Nanobody recognition of a thermonuclease family protein

A tryptophan near the C-terminus was the most distinctive residue of the binding site on this target, a thermonuclease family protein from Actinomycetota. The binder was a nanobody (VHH). All structures and outcomes described here were predicted by a model, and none was verified by measurement.

Target sequence: MIEVTDGDTVVVRLESGGVERVRYIGVDTPESTPDQPAECFGHEAAAANRRLVAGRVVSLEPGAERRDDYGRLLAYVRRGGLMVNAELVRRGLARSLTIPPNDARAMLFERLESGAARAGTGLWALC

Starting nanobody: EVQLVESGGGVVQPGGSLRLSCVASRIGLNRPAMAWYRQTPGNQRDWLATITRKGDAIYADSVKGRFTVSRDNAKNTVYLQMNSLRPEDTALYYCRDHGTQYWGQGTLVTVSS

Folding the sequences together gives this model.
């Protein structure tokens, strides 16, 4: 079971039976939590994340640093051959955000972000 | 009618600086991201930078570190600060409204000794 918290965060049930809070490595979606004003495209990013992962089986590839200070699993998330982290950046729904040591795909995310900005995609047109 | 007007172009020596302005007199209900491009004769327009209304900016590799885009939303103006100018920066510079895809008329920058 996958529950989407916002555009870059989900709660998953593992095949082992455990429950994990997962923060997507390398990306930062606009804020959409109810205790702050929503940022431009925050609701759109959360909706897109939901469409990509809800009701689906995903694989989690943890980063070199496996957990953040809040205990969330830091991971690249894939649905089949599709990396959800990358897809959000490509669609202009997320900024690239690299925090060492979880930097293995930083160049990919930066290229995808620049491509979205060049093309005027998502937040790079309407925000 | 297009309501984007670039200014601030001119002739400058290599290593010099210029600040371009783009005044956008029509902002619709969508708060558009704005971009800078440049064009040399016979070539396609090259993308330089995009800036969102909130000030998030991304730059082309060719100008990263030398050019800075900024905006003053109260004046509907976007700026391009160009430092460490080189002869290859000689071009006609355009701003573009990514939300509506309108272009300005361009302002000429010439970098020569």
């Amino acid at each position: 079971m996958i529950e989407v918290t916002d555009g870059d965060t989900v709660v998953v049930r593992l095949e082992s039976g455990g429950v994990e809070r997962v923060r997507y490595i390398g990306v930062d979606t606009p804020e959409s939590t109810p205790d702050q004003p929503a940022e431009c495209f925050g609701h759109e990013a959360a909706a897109a994340n939901r469409r990509l992962v809800a009701g689906r089986v995903v694989s989690l590839e943890p980063g070199a640093e496996r957990r953040d200070d809040y205990g969330r699993l830091l991971a690249y998330v894939r649905r089949g051959g599709l990396m959800v982290n990358a897809e959000l950046v490509r669609r202009g729904l997320a900024r690239s955000l690299t925090i060492p040591p979880n930097d293995a795909r930083a160049m990919l995310f930066e290229r995808l972000e620049s491509g979205a900005a060049r093309a005027g995609t998502g937040l790079w047109a309407l925000c | 009618e297009v309501q984007l007007v670039e200014s601030g172009g001119g002739v400058v020596q290599p290593g010099g600086s210029l600040r371009l302005s783009c005044v956008a007199s029509r902002i619709g209900l969508n708060r558009p991201a704005m971009a800078w491009y440049r064009q040399t004769p016979g070539n396609q327009r090259d993308w330089l930078a995009t800036i969102t209304r909130k000030g998030d900016a991304i730059y082309a590799d060719s100008v990263k570190g030398r050019f800075t885009v900024s905006r003053d939303n109260a004046k509907n103006t976007v700026y391009l600060q160009m430092n460490s100018l080189r002869p290859e920066d000689t071009a006609l510079y355009y701003c573009r409204d990514h939300g509506t895809q309108y272009w300005g008329q361009g302002t000429l920058v010439t970098v020569s000794s």

Residues are numbered sequentially along each chain, without an antibody numbering scheme. The tryptophan, W124, lay in a helical stretch spanning target L123 to L126, and nanobody A33, T50, T52 and I58 gathered around it. Nanobody W47 rested against A117 and R118 of a preceding target helix, while D56 formed a salt bridge with target R95. Each variant was made from the template, meaning the best design so far, and compared with it.

1. Given P32H, the variant was expected to fall far short of the template in binding. In CDR1, the proline had only grazed target A125 and C127, yet with histidine the model could not place the nanobody reliably. So little contact did not explain the loss, although proline may have helped by restraining the loop.

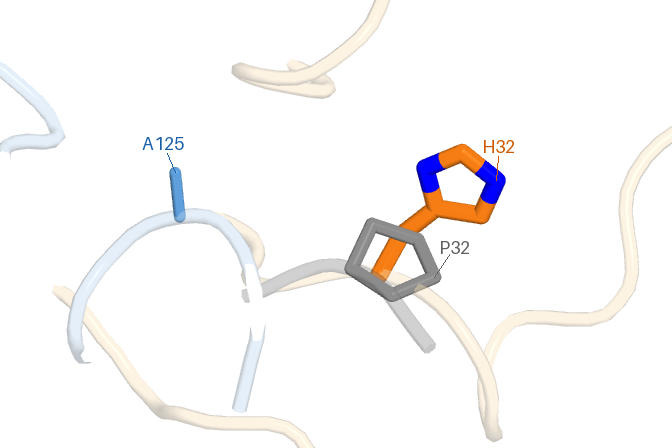
P32H beside target A125, with the old side chain in gray, the new one in orange and target residues in blue. Throughout, dashed lines are the polar contacts of just the one model drawn; the text follows the consensus of the predictions, so the two can differ.

2. There was reason to expect that R31D, A33I and T52S together made binding much weaker. In CDR1, R31 had brushed target C127, and A33 had lain against W124 and A125, sharing a backbone hydrogen bond with the latter. In CDR2, T52 had met W124 and C127. No dependable arrangement emerged, and the effects of charge reversal, added bulk and a lost methyl group could not be separated.

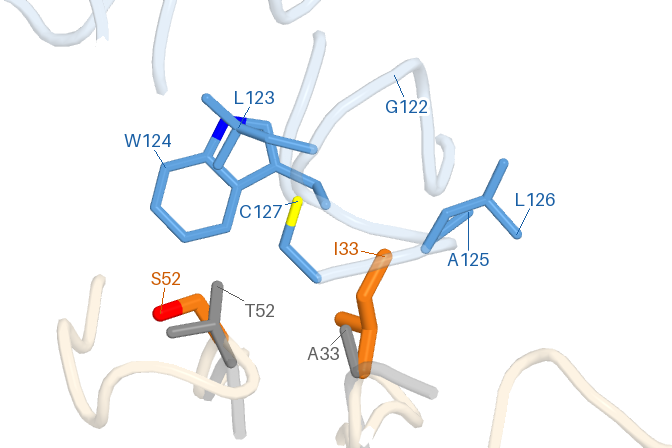
A33I and T52S, overlaid on the earlier design's pose, with target G122 through C127.

3. In the model, the T50N variant looked like a worse binder than the template. Like threonine, asparagine at this CDR2 position touched target A117 and W124 and hydrogen-bonded to the A117 backbone. Elsewhere, nanobody D56 stopped nestling against R95, and H98 lost its hydrogen bond to the W124 backbone. The differently shaped side chain may have unsettled the surrounding fit.

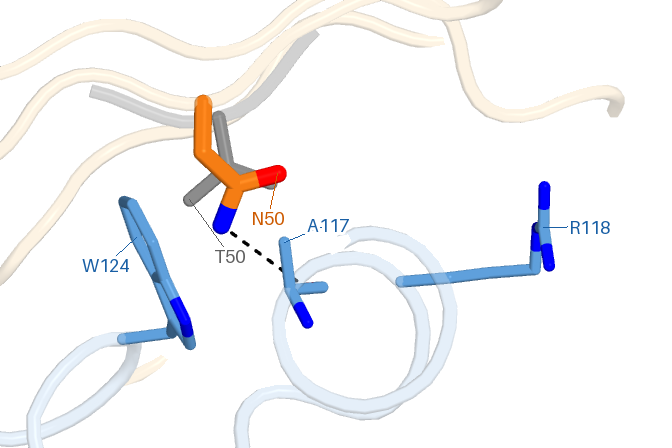
T50N with target A117, R118 and W124.

4. For A33S, K54R and G99S together, the predicted binding outlook was strongly negative. A33 had sat against target W124 and A125, whereas K54 in CDR2 had only skimmed E39, and G99 in CDR3 had skimmed A125. Each swap enlarged a side chain, but the resulting complex was too uncertain to show which mattered.

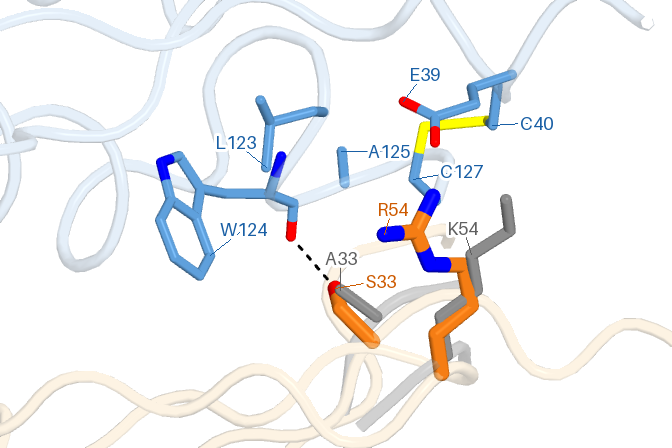
A33S and K54R with target E39, C40, L123, W124, A125 and C127.

5. Computed binding strength for the T52S variant seemed far lower than for the template. Threonine had rested on target W124 and C127, and serine left the nanobody without a credible placement. Because serine keeps the hydroxyl but lacks the methyl group, nonpolar bulk appeared important here. This swap alone could have accounted for the result of variant 2.

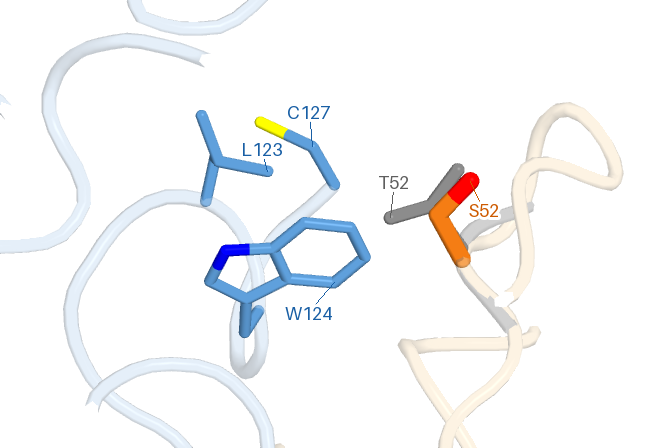
T52S with target L123, W124 and C127.

6. Given I58V, the variant was predicted to surpass the template in binding. Valine in CDR2 touched the same target residues as isoleucine: E113, S114, A117 and W124. The contacts therefore did not explain the gain, though the shorter branched side chain may have settled more easily against the helix. This variant became the template.

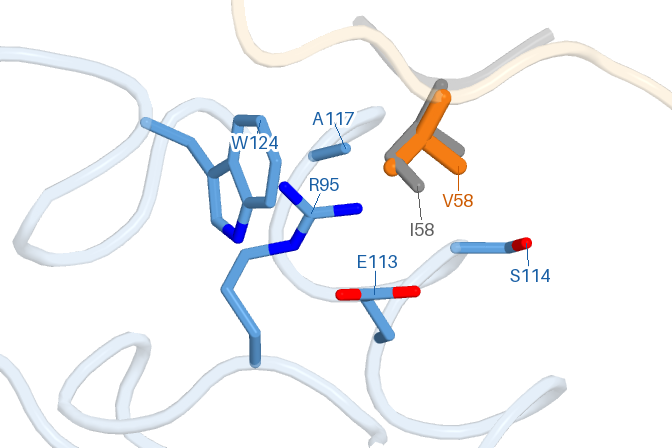
I58V with target R95, E113, S114, A117 and W124.

7. The model gave reason to expect that P32H, now alongside V58, made binding much weaker. In this template the proline leaned on target L126, while histidine again yielded no trustworthy complex. Losing that nonpolar contact, or the proline's restraint on CDR1, may have contributed in this setting.

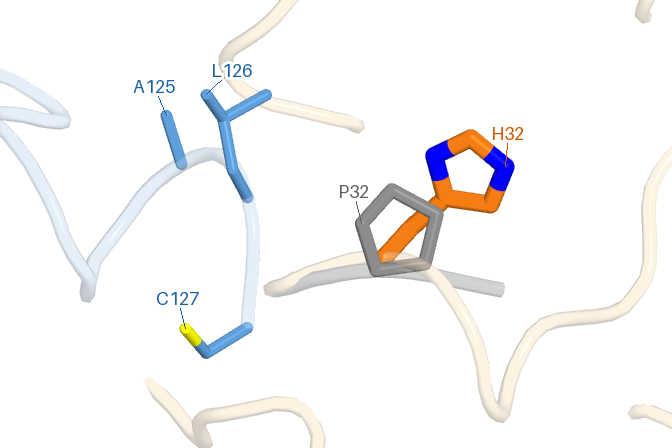
P32H, overlaid on the earlier design's pose, with target A125, L126 and C127.

8. The T52I variant looked like a better predicted binder than the template. Isoleucine kept threonine's contacts with target W124 and C127 and also reached L123, although nanobody K54 lost a salt bridge with target E39. Taken with the serine result, this suggested a hydrophobic patch that rewarded fuller coverage. The swap joined V58 in the template.

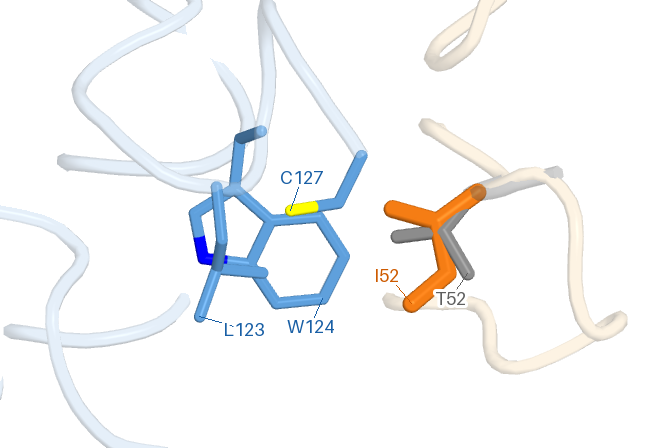
T52I with target L123, W124 and C127.

9. For H98F, the modelled binding outlook was negative. The CDR3 histidine had touched target G120 and hydrogen-bonded to the W124 backbone. Phenylalanine spread across A119, G120 and A125, but its ring has no polar atom to make that bond. The wider nonpolar contact apparently did not compensate.

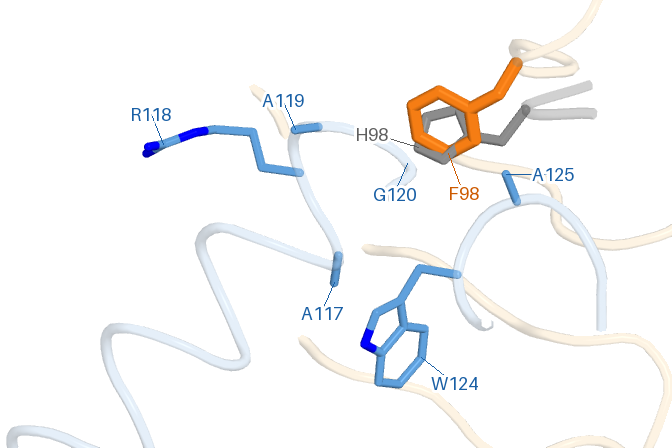
H98F with target A117 through G120, W124 and A125.

10. Predicted binding strength for the T50L variant was far below the template's. Threonine had fitted against target A117 and W124 and hydrogen-bonded to the A117 backbone, but with leucine no convincing complex was found. Leucine is longer, branches farther out and lacks the hydroxyl, so either crowding or the missing bond might have been responsible.

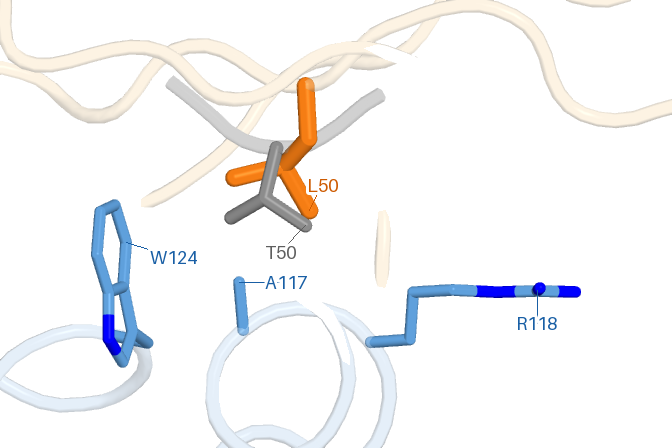
T50L with target A117, R118 and W124.

11. Given A33T, T50W and V58L, the variant was expected to bind far less well than the template. All three original residues had touched target W124, and all three replacements were larger. The model could not settle on a binding mode. Crowding around the target's tryptophan was plausible, but no single swap could be blamed.

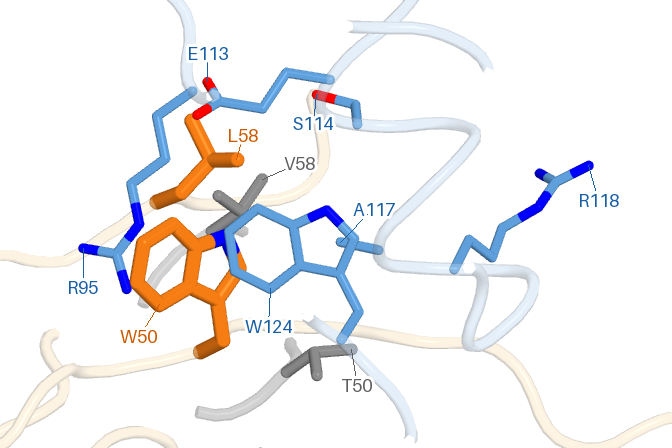
V58L and T50W with target R95, E113, S114, A117, R118 and W124.

12. There was reason to expect that P32T, H98F and G99L together weakened binding greatly. Position 32 traded its contacts with target L126 and C127 for a hydrogen bond to the A125 backbone. F98 touched G120 and A125 but again lacked the bond to W124, and position 99 shifted from grazing A125 to grazing L126. H98F alone had cost less, which suggested that one or both of the other swaps added to the loss.

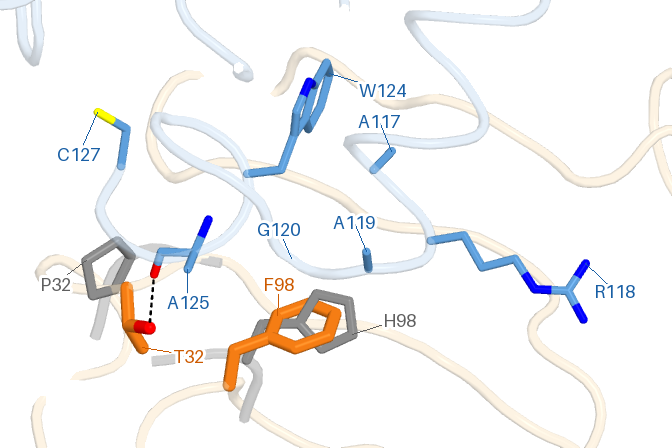
H98F and P32T with target A117 through G120, W124, A125 and C127.

13. In the model, the A33Q variant looked like a much poorer binder than the template. Alanine had lain close against target W124 and A125, whereas glutamine left the nanobody's position unresolved. There was probably too little room for a long polar side chain. The earlier isoleucine, serine and threonine variants were consistent with a tight space, although each carried other swaps.

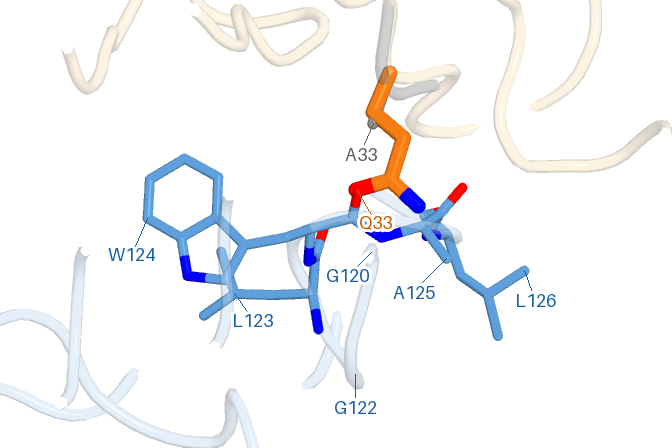
A33Q, overlaid on the earlier design's pose, with target G120 and G122 through L126.

14. For P32H, T100N and Q101G together, the predicted binding outlook was positive. Proline had rested on target L126 and C127, while histidine only brushed these and A125. CDR3 positions 100 and 101 made no lasting target contact before or after, but nanobody A33 regained its backbone hydrogen bond with A125, which the template had lacked. Since P32H alone had fared badly twice, its effect seemed to depend on context, perhaps the altered CDR3 or the presence of I52. No swap could be credited individually, and all three entered the template.

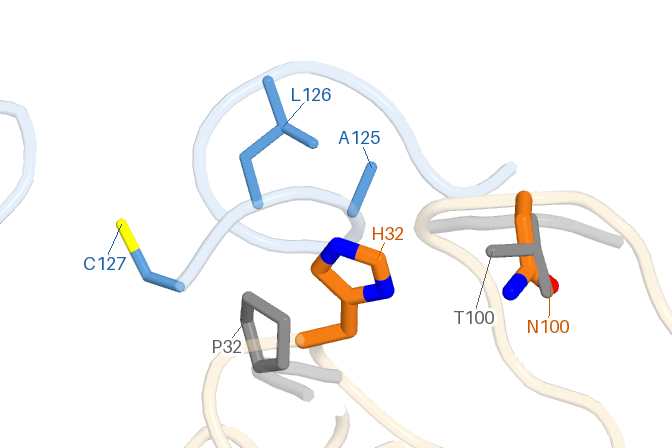
P32H and T100N with target A125, L126 and C127.

15. Computed binding strength for the T50V variant seemed about level with the template's. Valine, nearly identical to threonine in shape, kept the contacts with target A117 and W124 but gave up the hydrogen bond to A117. Nanobody K54 recovered its salt bridge with E39, while framework Y37 lost a hydrogen bond to the R118 backbone. Shape thus appeared to matter more than the hydroxyl, pointing to crowding as leucine's problem. The template kept T50.

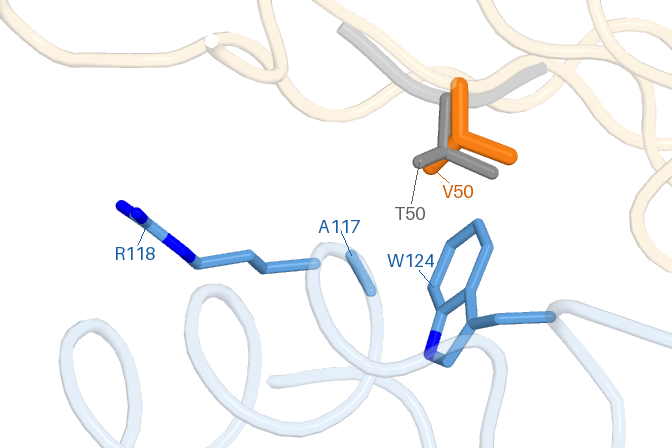
T50V with target A117, R118 and W124.

16. Given T50N, the variant was expected to fall short of the template in binding. Asparagine preserved threonine's contacts with target A117 and W124 and its bond to the A117 backbone, and added a bond to the W124 backbone. Nanobody Y37, however, lost its bond to R118. As in variant 3, asparagine seemed to satisfy its own partners at the expense of the wider fit.

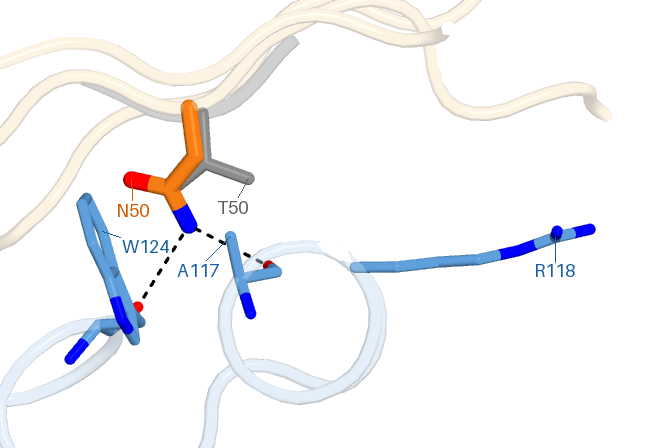
T50N with target A117, R118 and W124.

The best design overall was variant 14, carrying P32H, T52I, I58V, T100N and Q101G. It was predicted to bind far better than the starting nanobody, and its interface was modelled with confidence.

Final nanobody: EVQLVESGGGVVQPGGSLRLSCVASRIGLNRHAMAWYRQTPGNQRDWLATIIRKGDAVYADSVKGRFTVSRDNAKNTVYLQMNSLRPEDTALYYCRDHGNGYWGQGTLVTVSS

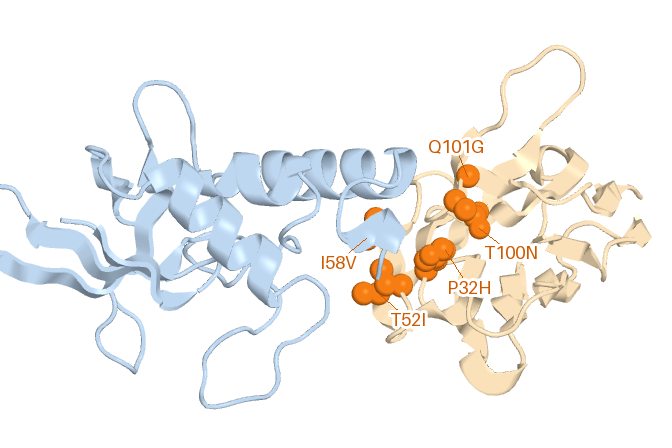
The whole final complex, with the target in pale blue, the nanobody in pale orange and side chains that differ from the start as orange spheres.

For this target, the predictions favored a close, largely nonpolar fit around W124. On the nanobody, that meant alanine at position 33, a compact beta-branched threonine or valine at 50, hydrophobic isoleucine at 52 to cover target L123, W124 and C127, and valine in preference to isoleucine at 58. Histidine was favored over phenylalanine at 98, probably because it could bond to the W124 backbone.

Around this core, the final model joined the backbones of nanobody A33 and G99 to that of target A125, and the backbone of R53 to that of C127. Nanobody W47 lay along the helix bearing S114, A117 and R118, Y37 bonded to the R118 backbone, and D56 paired with R95, though these three nanobody positions were never varied.

The predictions argued against glutamine, and probably other enlargements, at position 33, against leucine or asparagine at 50, and against trimming 52 to serine. Histidine at 32 was favored only in the company of I52, N100 and G101. Above all, they favored side chains shaped to the space beside W124 over those that merely offered another hydrogen bond.